# Notebook: a minibinder against 8-oxo-dGTP diphosphatase

The target is 8-oxo-dGTP diphosphatase from Wohlfahrtiimonas.

Target sequence: MEEKQKLRVVMAVIWNEAMDEILICQRPDNKNFGGLWEFPGGKVEMNETDIEALDRELDEEIGILVNDFVHRVDFTHDYDDKVIEFVVYDVYSFEGEPYGRENQVIRWTNVSELSAIEFPPADYILIDEIKHGVMPE

Starting design, a minibinder: RRLSQRRGNSPESAARAVLYLVVMFQRRAAALGEPSEEDLEEVAAQAREIVAELGEPLTVPIKRSILADPAARRALALILERNPEISIEVTN

Modelled complex:
């Protein structure tokens, strides 16, 4: 019996200046999950800490330098061929103006509007935690 | 309890950290119901640590719509009571 591949992914909940909106990104239509929205982040690479990955991914994807952040929650999601461990941070202070450096669309959105937005299955776990303060079943 | 990691010690960074405490308290209260007095005291204590580290008086800009929420007002009231060197500036 062979164990599934295990990956570690950082995700960021990035708050705007007034802290009433969070940043989400939309994937290009030409890929799996095209048109879905997601939180900024990415895989933690070999020899990289979670925080180093957070810094690198946010600079690469949206061109910001993280100043202040808080660990929010960890969760896992099982796919057919892999298990992804998500490590989530609130980012509430940063330098630079976010923009889509990887051709993604970015949008500031109110937390109350998240339910009307389409996300991949794993991201709904985080959305429920943001809205309800607990992890869903 | 969540521990903020702050890379700067500027008035702007400190103001954002205090605002973060108020907003997260408000969101937790909205999600889980009435917050405990222990939760309120912790928010005020964390604000004290922030302003103590800054070492000077602090003005926190706060959007008027946030102040419409009773939980945000309760957290802010205790912060201001326990930290006389903190003041607010209401924005639109």

The structures and the binding outcomes below are all computed by a model; nothing here is measured.

## 1. S4V

With S4V in place, the binder is predicted to outbind the best design so far, which at this point is the starting design. Position 4 lies in the binder's N-terminal loop. Ser4 hydrogen-bonds to the target's Tyr92; Val4 gives that up and rests against the target's Val70 and Tyr92 instead. A likely reason is that an apolar side chain suits this partly greasy, aromatic patch better than a small polar one. S4V is carried forward.

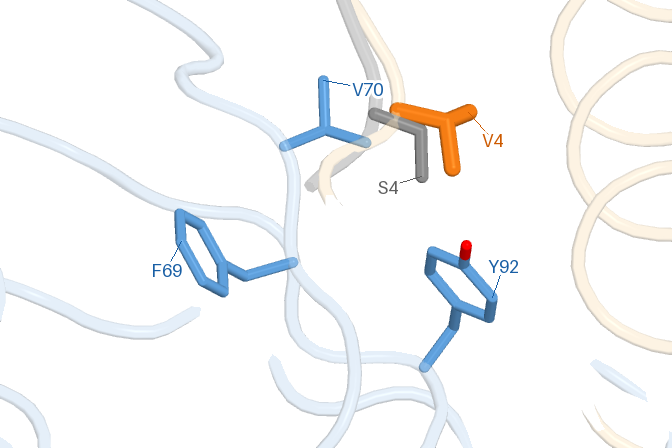
Close-up of S4V near the target's Phe69, Val70 and Tyr92, with the old side chain gray, the new one orange and the target's residues blue. Here and below, any dashes link polar atoms that lie close in one sampled model; the discussion ignores those that don't recur across predictions.

## 2. R16Q + E41R

It would seem that R16Q + E41R leaves predicted affinity for the target lower. Arg16, on the binder's first helix, hydrogen-bonds to the backbone of the target's Glu17 and Tyr92 and lies against both residues. Gln16 keeps only the hydrogen bond at Glu17 and the contact with Tyr92. Position 41, on helix 2, has no steady target contact before or after. The shorter, neutral glutamine may hold on less well, but E41R could also contribute. The S4V design remains the best so far.

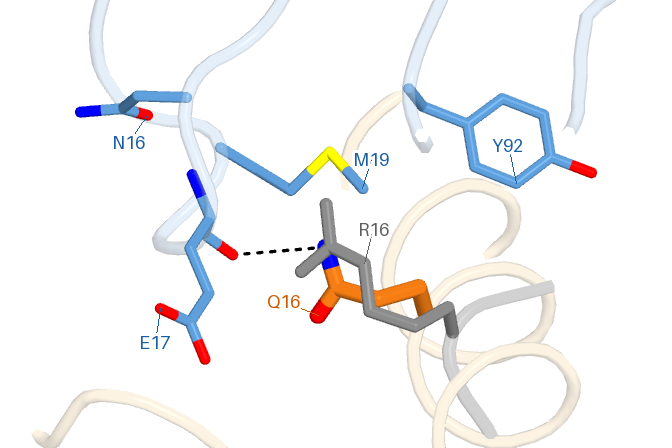
Close-up of R16Q, with the target's Asn16, Glu17, Met19 and Tyr92.

## 3. G8D + R16Q

Outcome of G8D + R16Q: the complex with the target is predicted to be about as stable as before. Gln16 shows the same reduced contacts as in the previous candidate. In the N-terminal loop, Gly8 only grazes the target's Asp68, whereas Asp8 settles against the target's Asn67. Binder Arg7 also gains a contact with the target's Phe69. These small gains may offset what position 16 loses, though the pair cannot show which mutation does what. The best design so far does not change.

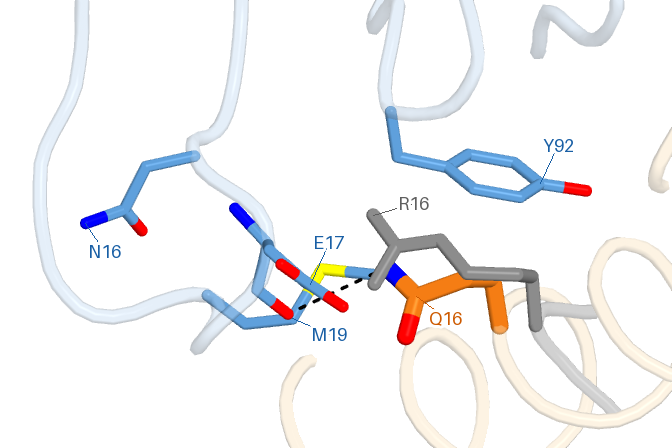
Close-up of R16Q in this candidate, with the target's Asn16, Glu17, Met19 and Tyr92.

## 4. G8D + E42D

Re: G8D + E42D on this binder: it is predicted to bind the target more tightly. The contacts do not explain why. Asp8 grazes the target's Asp68 just as Gly8 does, and position 42, on helix 2, has no steady target contact as either glutamate or aspartate. The gain therefore belongs to the pair, with no clear share for either mutation. Both are carried forward alongside S4V.

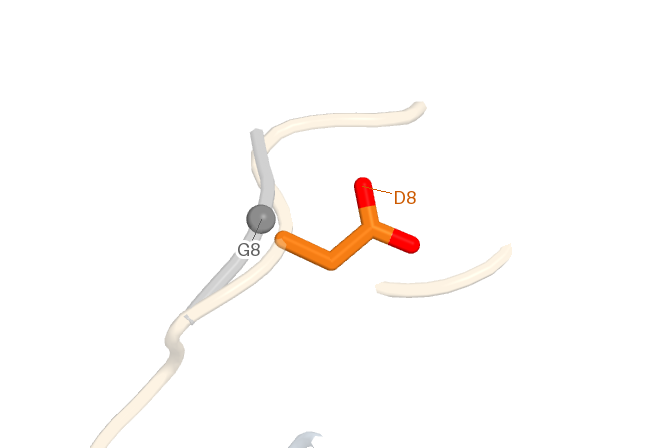
Close-up of G8D, with no target residue close enough to be drawn.

## 5. R7Q

The binder is altered by R7Q. Its predicted grip on the target is thereby greatly loosened. Arg7, in the N-terminal loop, forms a salt bridge with the target's Asp55, and its side chain also hydrogen-bonds to the backbone of Val66. Gln7 keeps the Val66 bond, the backbone hydrogen bonds to Asn67 and Asp68, and the contact with Asn67, but the salt bridge is gone. The likely reason is charge: neutral glutamine cannot pair with Asp55 as arginine does. Binder Arg2 also loses a hydrogen bond to the backbone of the target's Arg72. Arg7 stays in the best design so far.

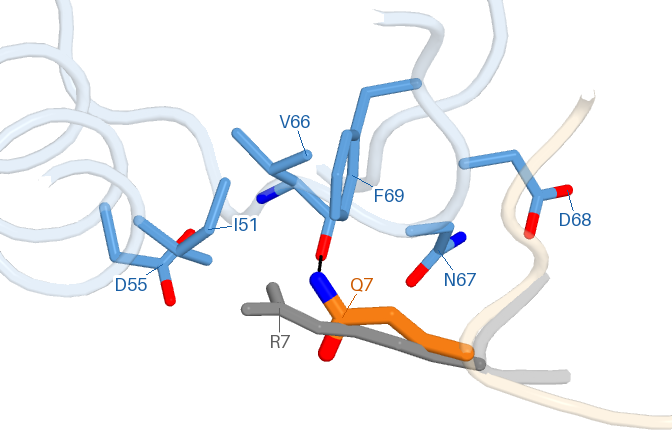
Close-up of R7Q, with the target's Ile51, Asp55, Val66, Asn67, Asp68 and Phe69.

## 6. V4H + L32R

With V4H + L32R in place, the binder is predicted to underperform the best design so far. His4 still touches the target's Val70 and Tyr92 and adds a hydrogen bond to Tyr92. At the end of helix 1, Leu32 rests on the target's Gly133, while Arg32 merely brushes Gly133 and Val134. Binder Arg2 even gains a salt bridge with the target's Asp90. More polar contacts do not bring a better result here, and the weakened contact at position 32 may be part of the reason. Val4 and Leu32 are kept.

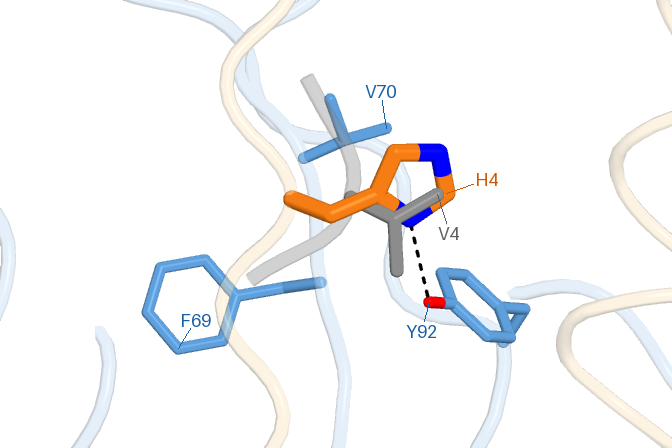
Close-up of V4H, with the target's Phe69, Val70 and Tyr92.

## 7. A17I + L32S

It would seem that A17I + L32S leaves predicted affinity for the target much lower. Ala17, on helix 1, sits against the target's Tyr92, and so does the bulkier Ile17. Ser32, smaller and more polar than leucine, loses the contact with the target's Gly133. Elsewhere, the hydrogen bonds from binder Arg2 and Arg27 to the target's backbone disappear. Extra bulk at position 17 may fit poorly, but the loss at position 32 is mixed in with it. The best design so far stands.

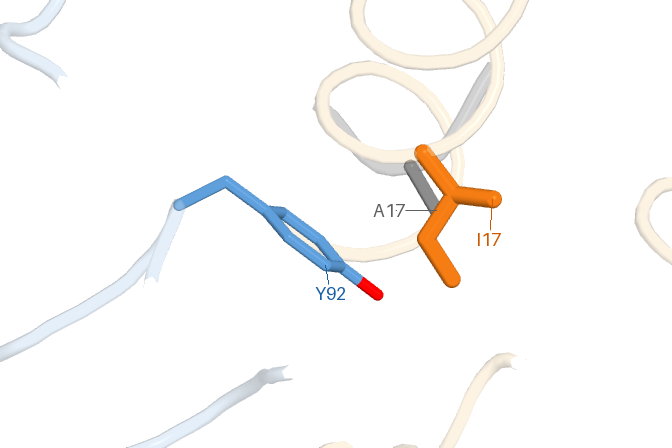
Close-up of A17I, with the target's Tyr92.

## 8. D8S + R27I

Outcome of D8S + R27I: the complex with the target is predicted to be less stable. Ser8 grazes the target's Asp68 much as Asp8 does. On helix 1, Arg27 lies against the target's Trp15 and hydrogen-bonds to the backbone of Met19; Ile27 keeps the Trp15 contact only. The lost hydrogen bond is a plausible cause, since isoleucine's side chain cannot form one, but D8S remains a possible contributor. Asp8 and Arg27 stay.

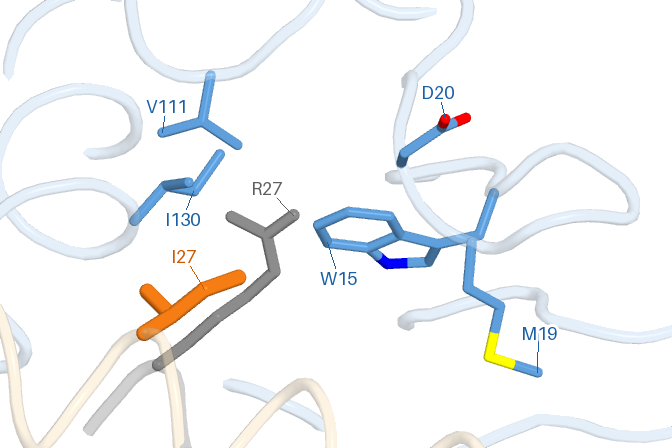
Close-up of R27I, with the target's Trp15, Met19, Asp20, Val111 and Ile130.

## 9. A17N + R28I

Re: A17N + R28I on this binder: it is predicted to bind the target far more loosely. Asn17 still touches the target's Tyr92 and adds hydrogen bonds to Asp68 and Tyr92, so position 17 looks richer in contacts than before. Arg28, farther along helix 1, only skims the target's Gly133, and Ile28 has no steady contact at all. The backbone hydrogen bond from binder Arg7 to Asp68 is lost too. The new bonds may cost the loop some of its old ones, but the two mutations cannot be separated. Neither is carried forward.

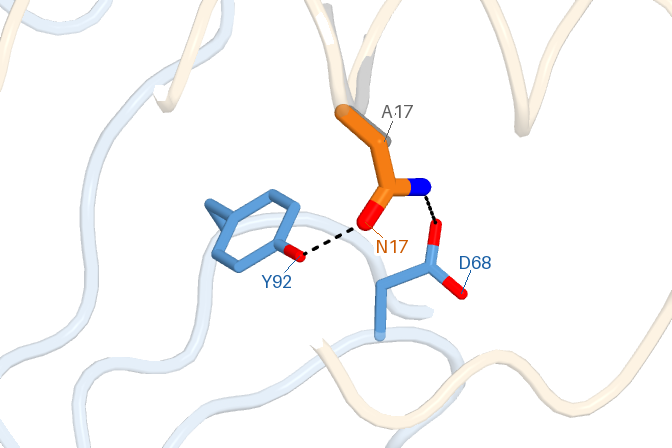
Close-up of A17N, with the target's Asp68 and Tyr92.

## 10. E34R

The binder is altered by E34R. Its predicted grip on the target is thereby kept about as it was. Position 34 is in the loop after helix 1 and has no steady target contact as glutamate or as arginine. Even a full reversal of charge matters little here, probably because the side chain is not engaged with the target. Glu34 is retained.

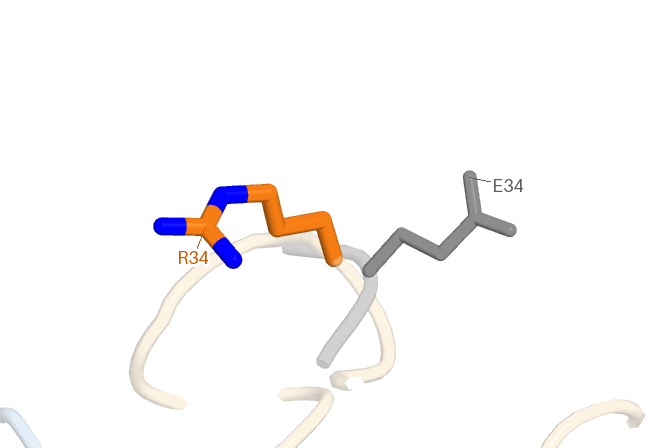
Close-up of E34R, with no target residue close enough to be drawn.

## 11. R27L + R28Y

With R27L + R28Y in place, the binder is predicted to fall far short of the best design so far. Leu27 still rests on the target's Trp15 but loses arginine's hydrogen bond to the backbone of Met19. Tyr28 loses even the slight contact with Gly133. Binder Val23 also comes away from Met19. Both mutations remove a positive charge and its hydrogen-bonding ability, which may be what hurts. Both arginines stay.

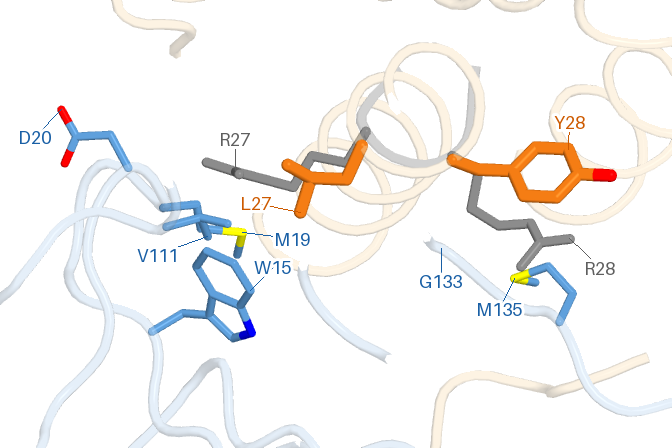
Close-up of R27L and R28Y, with the target's Trp15, Met19, Asp20, Val111, Gly133 and Met135.

## 12. Y20D + R27S

It would seem that Y20D + R27S leaves predicted affinity for the target much lower. Tyr20, on helix 1, touches the target's Met19, Val70, Asp90 and Tyr92, and hydrogen-bonds to Asp90. The model cannot place Asp20 or Ser27 reliably, so their new contacts are unknown. Trading a large aromatic for a small acid beside the target's own Asp90 is likely unfavorable, though R27S may add to the damage. Tyr20 and Arg27 remain.

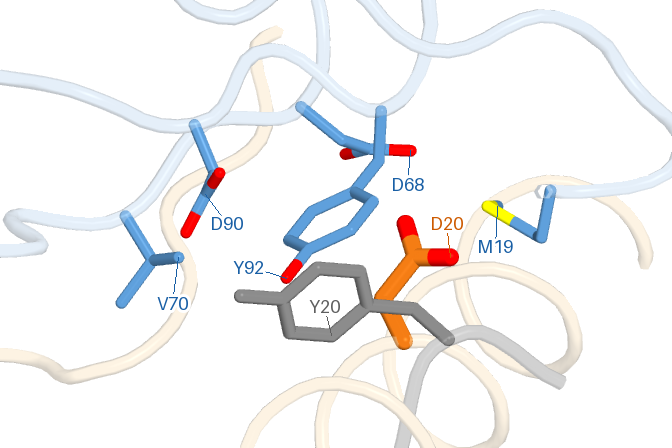
Close-up of Y20D, with the target's Met19, Asp68, Val70, Asp90 and Tyr92.

## 13. Y20F + R28G

Outcome of Y20F + R28G: the complex with the target is predicted to be strongly destabilized. Phe20 keeps every residue that Tyr20 touches and adds Trp15, but it lacks the hydroxyl and so the hydrogen bond to the target's Asp90. Gly28 has no steady contact. The missing hydroxyl is a reasonable suspect, with R28G as a second one. The best design so far is unchanged.

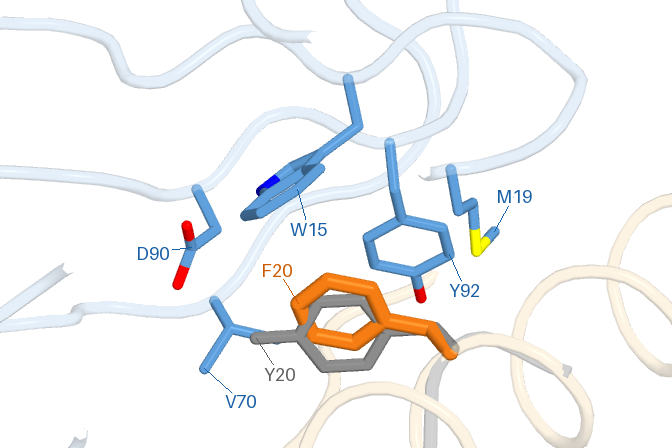
Close-up of Y20F, with the target's Trp15, Met19, Val70, Asp90 and Tyr92.

## 14. L3F + R16K

Re: L3F + R16K on this binder: it is predicted to bind the target about as well as the best design so far. In the N-terminal loop, Phe3 grazes the target's Phe69 and Val70 just as Leu3 does. Lys16 keeps the contact with Tyr92 but loses arginine's hydrogen bonds to the backbone of Glu17 and Tyr92. The contacts do not show what makes up for that loss. Leu3 and Arg16 are kept.

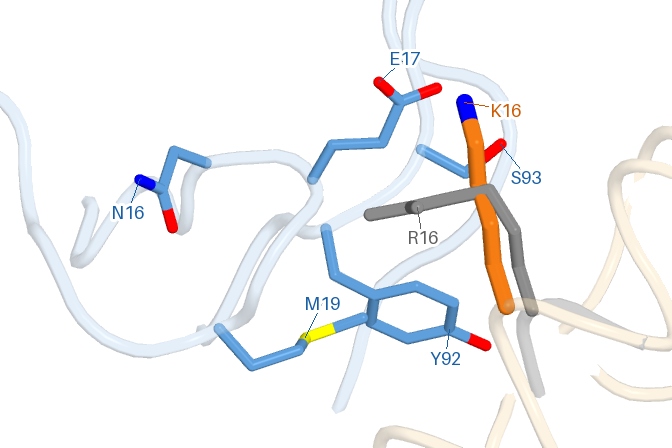
Close-up of R16K, with the target's Asn16, Glu17, Met19, Tyr92 and Ser93.

## 15. L19Q + I79F

The binder is altered by L19Q + I79F. Its predicted grip on the target is thereby tightened. On helix 1, Leu19 rests on the target's Met19; Gln19 does the same and adds a hydrogen bond to the backbone of Glu17, which leucine's side chain cannot make. Position 79, on helix 4, has no steady target contact. Elsewhere, binder Arg1 gains hydrogen bonds to the backbone of Pro136 and Glu137, while Arg2 leaves Val70 and Arg72. The new bond at position 19 probably helps, but I79F may share the credit. Both mutations are carried forward.

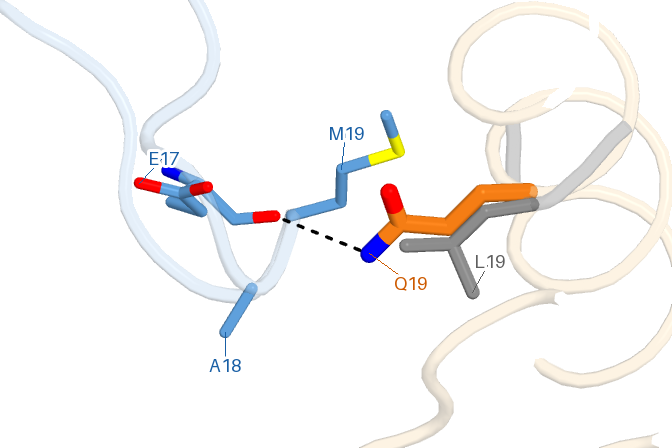
Close-up of L19Q, with the target's Glu17, Ala18 and Met19.

## 16. K63V

With K63V in place, the binder is predicted to match the best design so far. Lys63, on the binder's first strand, touches the target's Ala18 and forms a salt bridge with Asp20. Val63 keeps the first contact and loses the second. The salt bridge seems to add little, perhaps because it is exposed to water. Lys63 stays.

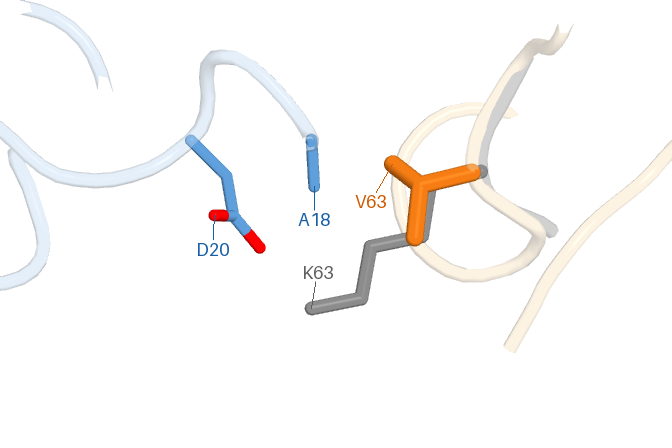
Close-up of K63V, with the target's Ala18 and Asp20.

## The best design overall

The best design is the one from candidate 15, carrying S4V, G8D, E42D, L19Q and I79F. It is predicted to bind far better than the starting design.

Final sequence: RRLVQRRDNSPESAARAVQYLVVMFQRRAAALGEPSEEDLEDVAAQAREIVAELGEPLTVPIKRSILADPAARRALALFLERNPEISIEVTN

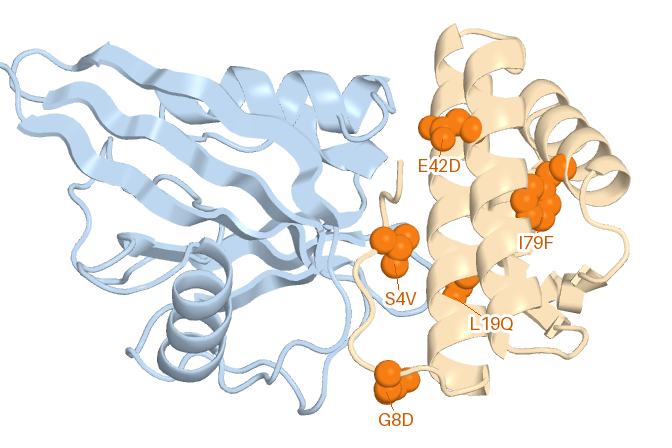
The whole final complex, target pale blue and binder pale orange, with the side chains that differ from the start as orange spheres.

## What this target wants from a binder

The predictions favor a binder whose N-terminal loop and first helix carry the interface. In the loop, position 4 favors a small apolar side chain against the target's Val70 and Tyr92, and position 7 favors an arginine to pair with Asp55. S4V and R7Q were each tried alone, so these are the clearest lessons.

On the helix, the predictions favor tyrosine at position 20, both aromatic and able to hydrogen-bond to Asp90, and a small alanine at position 17. Arginines at 27 and 28 and leucine at 32 also look worth keeping. Every candidate that changes any of these five does worse, but always with two mutations at once, so the individual shares stay uncertain. Glutamine at 19 looks favorable, with the same doubt.

Other positions are more forgiving. Position 16 tolerates lysine or glutamine in some pairings, position 63 does without its charge, and position 34, away from the target, accepts either charge.

What to avoid is losing the Asp55 salt bridge, and judging a mutation by its number of contacts: V4H and A17N both add hydrogen bonds in candidates predicted to bind worse.